The target was the toxin RelE from Actinomycetes.

Target sequence: MTDWKWDYNPSEEYLTAGLPVGVVAEVERIANELAALGRDAETAGSRPEDKPGGLRNFPIFGGRGFIQFLAVPRHECVYICSVVWHG

Starting nanobody sequence: EVQLVESGGRLVRTGGSLRLSCAASGLTFGVIITSWFRQAPGKEREVVADISDTGGRTWHADFVKGRFTISRDNAKNTVYLQMNSLKPEDTAVYYCARHVLTPDGLEKHWGQGTQVTVSS

Backbone model:
């Protein structure tokens, strides 16, 4: 079993600025679950559009927001690249 | 606009070393990973190594492992490929590429390439 990690990209401060603490906690819970999937994270969530690119969306709190992430098997890492919160 | 400029490619003898540079001009926000690819005449472009934007994670293809090392100088926004123990089989055009998150999704941006030629 590979030991995948996750990271914010570009940084935690940038991506979580202005978000409620509970939303940040949920993002990190989802990120941990995605990392636990390892390579299967490449097919988790949904594709944001019909074009190739590898970027995927995962909903927060039933669709009140979502994260965008990229699973990179060569790095054994899930990168959280965007957080959208509608409130 | 972001432009990637590779440099450092030249002719070297078998067993020699080179350091390639990939410098970005303009804004560099949204970069997730930077990769080196190579393409030999008549062959498909293949990934050689890549590095996360923060430099904390790297990967090298098996055919270069132990000989090439990717690295990043965050202060200069430059990614390097140190190439040691070069072989004639390493002869190729080397390309730098970035995966960048934009409002329209994940995009791949390429440099122009730098020629590496390894002689006997």
């Amino acid at each position: 079993m590979t030991d995948w990690k996750w990271d914010y990209n570009p940084s935690e401060e940038y991506l979580t600025a202005g978000l409620p603490v509970g939303v940040v906690a949920e993002v990190e819970r989802i990120a941990n679950e995605l990392a636990a999937l390892g390579r299967d994270a490449e097919t988790a969530g949904s594709r944001p559009e019909d074009k190739p690119g590898g970027l995927r969306n995962f909903p927060i709190f039933g669709g009140r927001g979502f994260i965008q992430f990229l699973a990179v098997p060569r790095h054994e890492c899930v990168y959280i690249c965007s957080v959208v919160w509608h409130g | 606009e972001v432009q990637l400029v590779e440099s450092g490619g030249r002719l070297v003898r078998t067993g020699g070393s080179l350091r390639l540079s990939c410098a970005a001009s303009g804004l560099t926000f949204g970069v997730i990973i930077t990769s080196w690819f190579r393409q030999a005449p008549g062959k498909e472009r293949e990934v050689v190594a890549d590095i996360s934007d923060t430099g904390g994670r790297t990967w090298h293809a098996d055919f270069v492992k132990g000989r090439f090392t990717i690295s990043r100088d965050n202060a200069k926004n430059t990614v390097y490929l140190q190439m040691n123990s070069l072989k004639p089989e390493d002869t190729a055009v080397y390309y730098c590429a970035r995966h960048v998150l934009t409002p329209d999704g994940l995009e791949k941006h390429w440099g122009q390439g730098t020629q590496v030629t390894v002689s006997s």

All structures and changes in binding described here were computed, and none was checked by experiment.

As a variant of the starting nanobody, I33N was predicted to be a far weaker binder. In the parent, Ile33 of CDR1 lay against target His75. With asparagine, no reliable binding mode emerged, suggesting that a polar amide was a poor substitute for a hydrocarbon surface beside this ring.

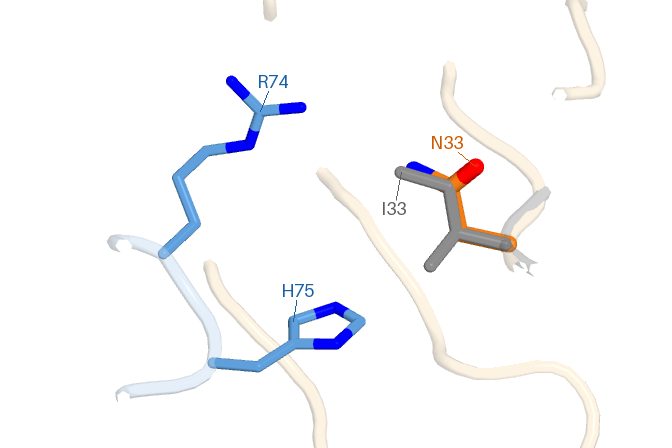
I33N near target Arg74 and His75, with the old side chain in gray, the new one in orange and target residues in blue. Here and below, any dashes link polar atoms that lie close in one sampled model; the discussion ignores those that don't recur across predictions.

The mutation D50Y greatly destabilized the modelled complex. Asp50 of CDR2 had formed a salt bridge with target Arg74 and a hydrogen bond to target His75. Tyrosine removed the charge and added a bulky ring, either of which could explain why the variant had no well-defined placement.

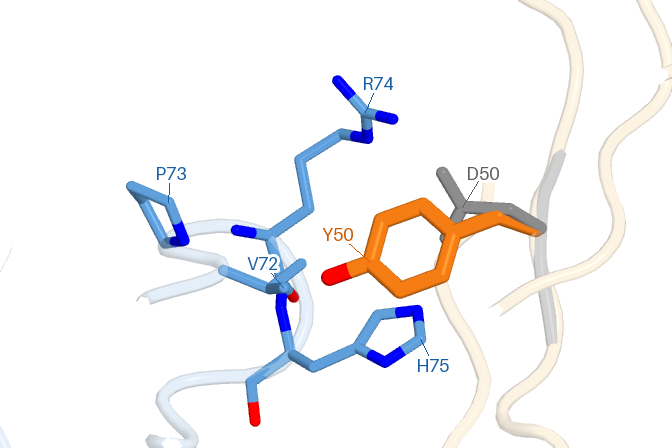
D50Y, overlaid on the parent's pose, beside target Val72, Pro73, Arg74 and His75.

The F29V/R57W change was predicted to hurt binding severely. Binder Phe29 had rested on target Pro10 and Tyr14, while binder Arg57 had paired with target Asp7 and lain along Lys5, His75 and Cys77. Valine shortened the first side chain and tryptophan neutralized the second, but their effects could not be separated, and the resulting complex was uncertain.

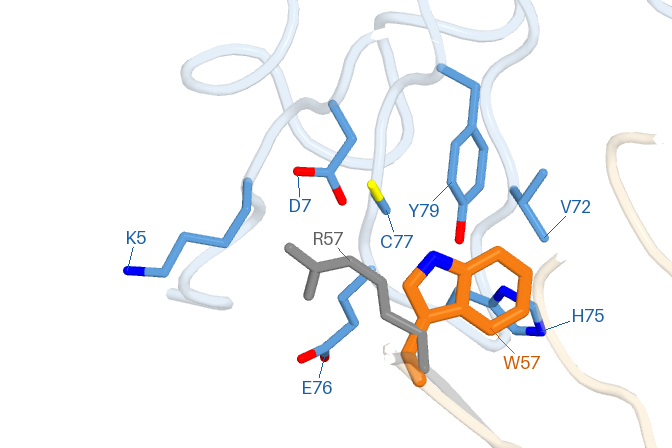
R57W, overlaid on the parent's pose, among target residues including Lys5, Asp7, His75 and Cys77.

The D104G variant was computed to bind about as well as the parent and was not retained. Asp104 of CDR3 had no persistent partner, and glycine only grazed target Lys51. Binder Leu106 gained a contact with target Leu55, without evident benefit.

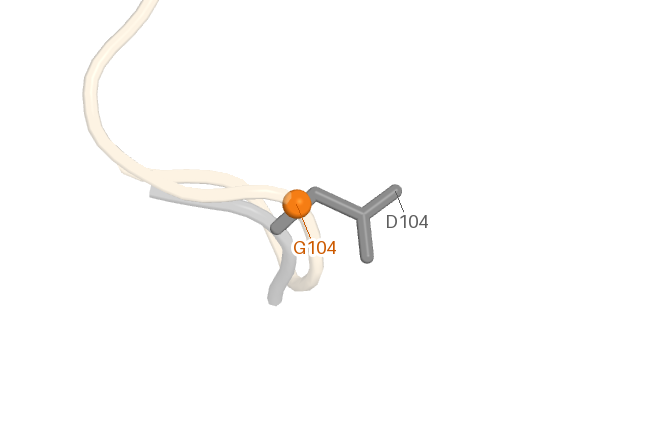
D104G, with no target residue near enough to be drawn.

Together, S35K/D104N/G105E/L106Y strongly destabilized the predicted complex. Of the original binder residues, only Leu106 had been firmly engaged, against target Gly53 and Leu70, while Ser35 had brushed target Arg74. Lysine near that arginine may have been repelled, or tyrosine may have fitted poorly, but no dependable structure was available to decide.

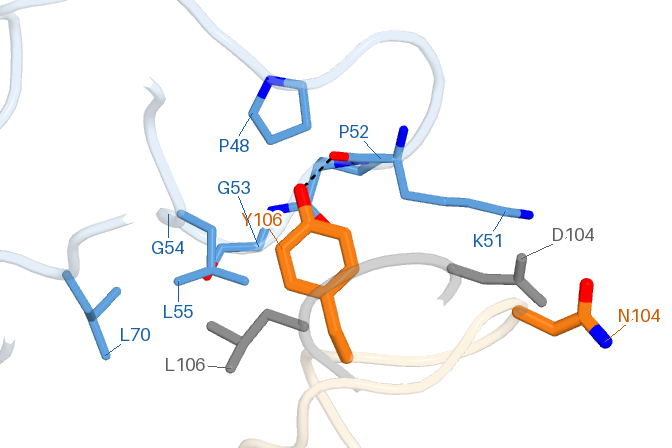
L106Y and D104N, with target residues including Lys51, Gly53, Leu55 and Leu70.

The F29Y/I32P/D50Q/S52R change greatly impaired predicted binding. Binder Ile32 had covered target Leu70, Tyr79 and Cys81, and binder Ser52 had adjoined the same tyrosine. Proline restricts the backbone, arginine needs much more room than serine, and glutamine cannot reproduce the salt bridge to target Arg74. Any of these might account for the lack of a credible complex.

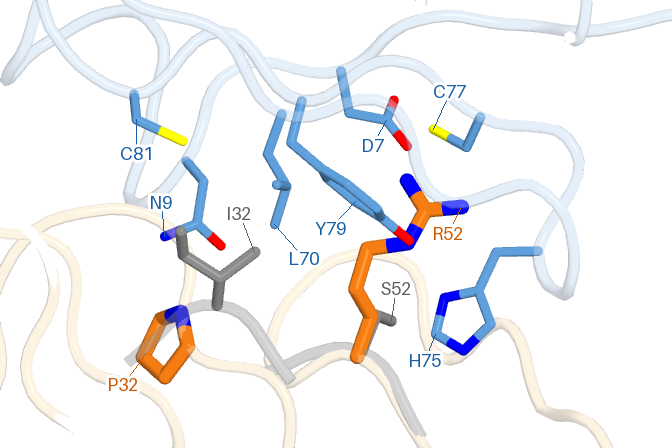
S52R and I32P, overlaid on the parent's pose, with target residues including Asn9, Leu70, Tyr79 and Cys81.

As a variant of the still unchanged parent, D50E/L101D/D104I/L106V was expected to be about equally effective, and it was set aside. Binder Glu50 preserved the bonds to target Arg74 and His75, implying that the carboxylate mattered more than chain length. In CDR3, Asp101 kept contact with target Leu55 but lost Cys81, Ile104 skimmed target Lys51, and Val106 met target Gly54 and Leu55 in place of Gly53 and Leu70.

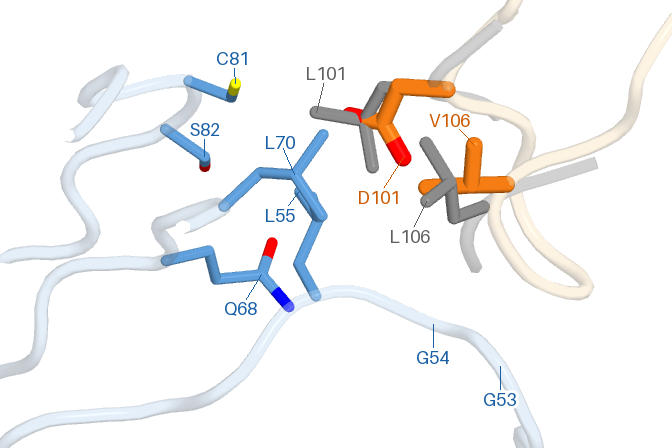
L106V and L101D, with target residues including Gly54, Leu55, Leu70 and Cys81.

F29V alone left the computed stability of the complex essentially unchanged and was not kept. Valine gave up the phenylalanine's contacts with target Pro10 and Tyr14, which therefore appeared dispensable. This pointed to R57W as the likelier cause of the loss seen with F29V/R57W.

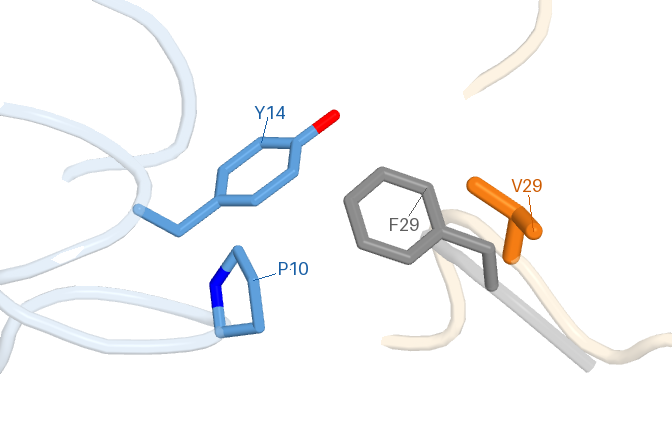
F29V, with target Pro10 and Tyr14.

The I32Y/D50E/R57F/L106K change was highly detrimental to modelled binding. No convincing arrangement was found. Glu50 had been tolerated in another combination, so suspicion fell on the other binder residues: Phe57 could not form a salt bridge with target Asp7, while Tyr32 and Lys106 brought bulk and charge to positions that had touched the hydrophobic target Leu70.

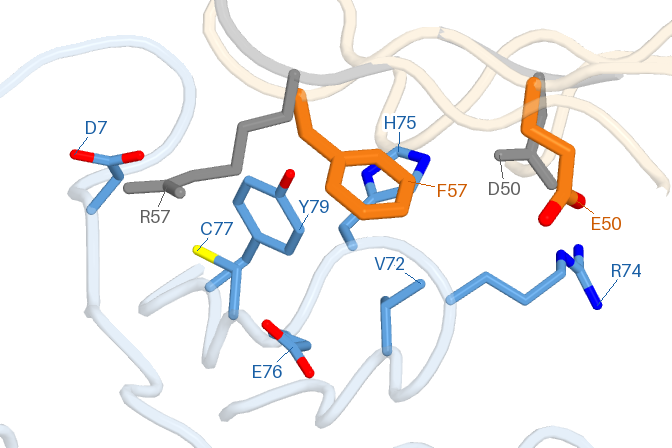
R57F and D50E, overlaid on the parent's pose, with target residues including Asp7, Arg74, His75 and Tyr79.

The predicted outcome of F29L/D50Y was a much less stable complex. Its geometry was unresolved, as with D50Y alone. Since binder position 29 had tolerated valine, the probable cause was again tyrosine replacing the acidic partner of target Arg74 and His75.

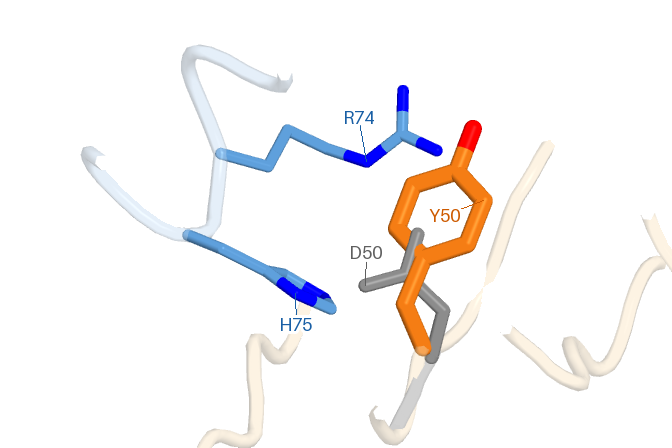
D50Y, overlaid on the parent's pose, next to target Arg74 and His75.

The G30I change helped predicted binding, and this variant became the parent. Gly30 of CDR1 had made no lasting contact, whereas isoleucine settled against target Pro10 and Tyr14, taking them over from binder Phe29. A branched aliphatic side chain presumably covered the two rings more effectively from this position, outweighing a loosened contact between binder Leu101 and target Leu55.

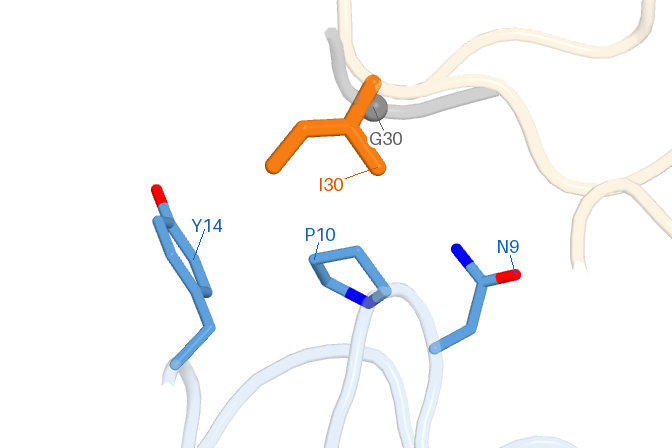
G30I, with target Asn9, Pro10 and Tyr14.

As a variant of this new parent, R57I was predicted to be a weaker binder. Isoleucine maintained the contacts with target Lys5, His75 and Cys77 and added Tyr79. However, the salt bridge to target Asp7 disappeared, as did the hydrogen bond from binder Asp50 to target His75. The added nonpolar contact apparently did not repay these polar losses.

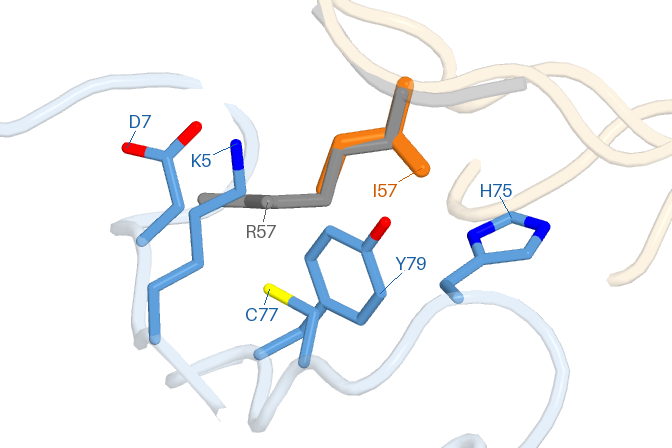
R57I, with target Lys5, Asp7, His75, Cys77 and Tyr79.

S52Y/R57Q/L101M/L106I severely destabilized the computed complex. Tyrosine at binder position 52 may have crowded target Tyr79, where serine had fitted, and glutamine lacked the charge to pair with target Asp7. The CDR3 mutations, near target Leu55, Leu70 and Cys81, were more conservative, but without a trustworthy structure they could not be excluded as causes.

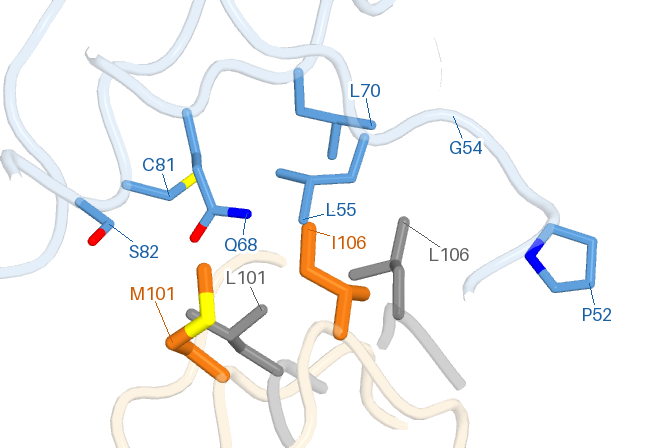
L106I and L101M, with target residues including Leu55, Gln68, Leu70 and Cys81.

The S52A/T54S/R57I/H99L change improved modelled binding, and all four mutations joined G30I in the parent. Binder Thr54 had only brushed target Pro10, but Ser54 formed a hydrogen bond to target Asp7 and touched Asn9. Binder Ile57 again lay against target Lys5, His75, Cys77 and Tyr79. Binder Ala52 kept the contact with that tyrosine, and Leu99 of CDR3 just reached target Leu70. In CDR1, the backbone hydrogen bond to target Asn9 passed from Val31 to Ile32, which drew away from target Leu70 and Tyr79.

A mutation that was unfavorable alone was thus accommodated in combination. Plausibly, serine supplied target Asp7 with the polar partner it lost on removal of the arginine, although no variant isolated this effect.

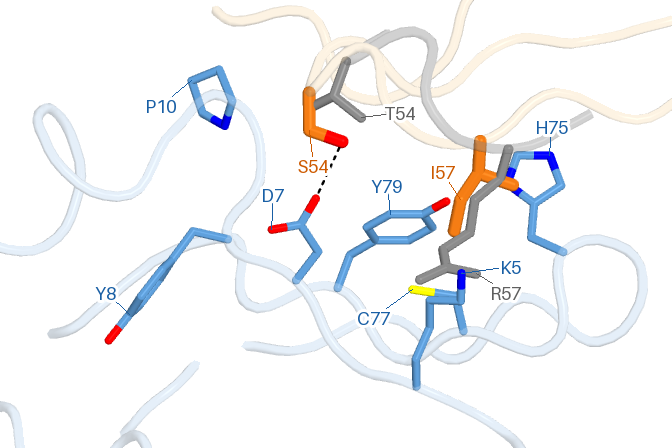
R57I and T54S, with target residues including Lys5, Asp7, His75 and Tyr79.

The I30L/W59D/D104E/L106Q variant was computed to bind far more weakly than its parent. Binder Leu30 still covered target Pro10 and Tyr14, and binder Glu104 had no stable partner. Binder Trp59 had spanned target Arg74 and His75, whereas aspartate reached only the arginine. Glutamine at binder position 106 touched target Gly53 but gave up the leucine's contacts with Leu55 and Leu70. Loss of nonpolar surface at these last two binder positions was a reasonable, though unproven, explanation.

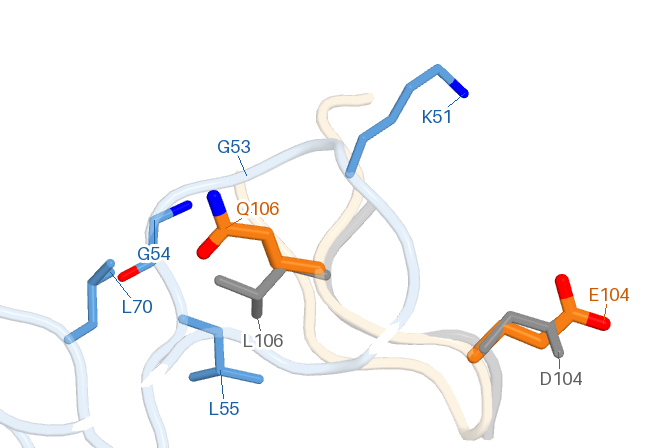
L106Q and D104E, with target Lys51, Gly53, Gly54, Leu55 and Leu70.

D53G/D104G stabilized the predicted complex, and both mutations were carried forward. Binder residue 53 only skirted target Asn9 and Pro10 before and after, and binder residue 104 lost a marginal contact with target Lys51. Elsewhere, framework Val47 met target Arg74, while binder Ser54 lost touch with target Asn9. These small shifts did not clearly explain the gain. D104G had been neutral in the starting nanobody, hinting that backbone freedom or loss of charge at position 53 contributed, but the parent had since changed.

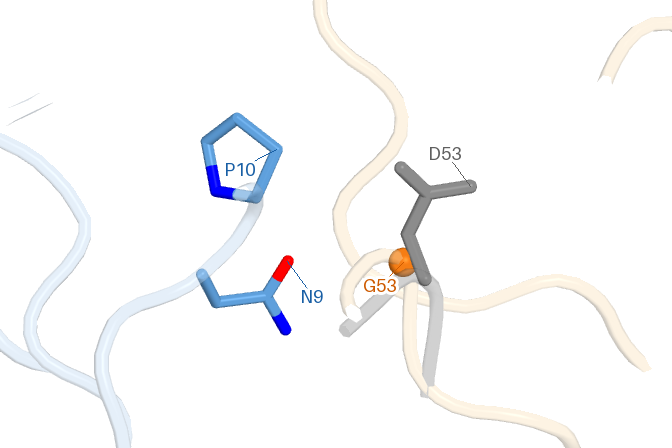
D53G, with target Asn9 and Pro10.

The F29G/K108R change was approximately neutral for predicted binding and was not adopted. Neither binder position engaged the target consistently before or after mutation, in keeping with binder Ile30 having assumed the phenylalanine's role.

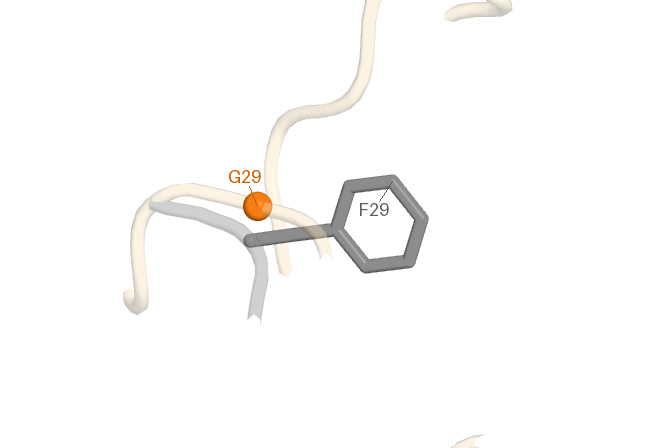
F29G, with no target residue close enough to appear.

The best design overall carried G30I/S52A/D53G/T54S/R57I/H99L/D104G. It was predicted to bind far better than the starting nanobody, through a confidently modelled interface.

Its sequence was: EVQLVESGGRLVRTGGSLRLSCAASGLTFIVIITSWFRQAPGKEREVVADIAGSGGITWHADFVKGRFTISRDNAKNTVYLQMNSLKPEDTAVYYCARLVLTPGGLEKHWGQGTQVTVSS

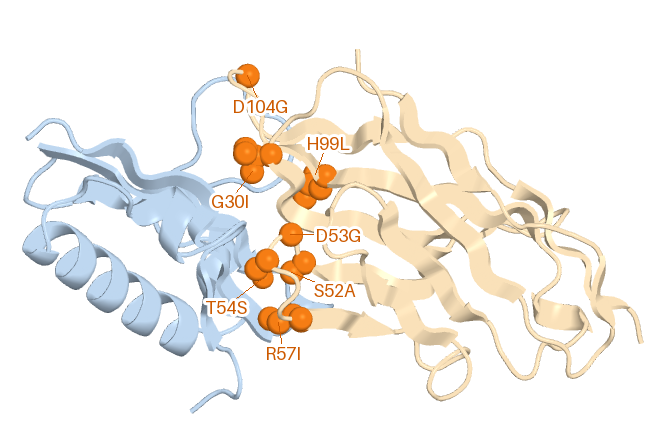
The whole final complex, with the target in pale blue, the binder in pale orange and side chains that differ from the start as orange spheres.

The predictions favored a binder that surrounded target Arg74 and His75 with a carboxylate at position 50 and the nonpolar side chains of Ile33, Val47 and Trp59. They also favored an aliphatic residue at binder position 30 against target Pro10 and Tyr14, with a CDR1 backbone hydrogen bond to target Asn9. Target Asp7 appeared to need a polar partner, either binder Arg57 or, in the best design, Ser54 accompanied by Ile57 and a small residue at 52. Leu101 and Leu106 of CDR3 covered target Cys81, Leu55 and Leu70, although this patch tolerated some variation. Glycines at binder positions 53 and 104 were favored as a pair, while positions 29 and 108 seemed to matter little. The clearest binder mutations to avoid were asparagine at 33, tyrosine at 50 and removal of Arg57 without compensation. On the weaker evidence of combined mutations, the predictions also disfavored bulky residues at 52, aromatic residues at 57, proline or tyrosine at 32, and polar replacements for Trp59 and Leu106.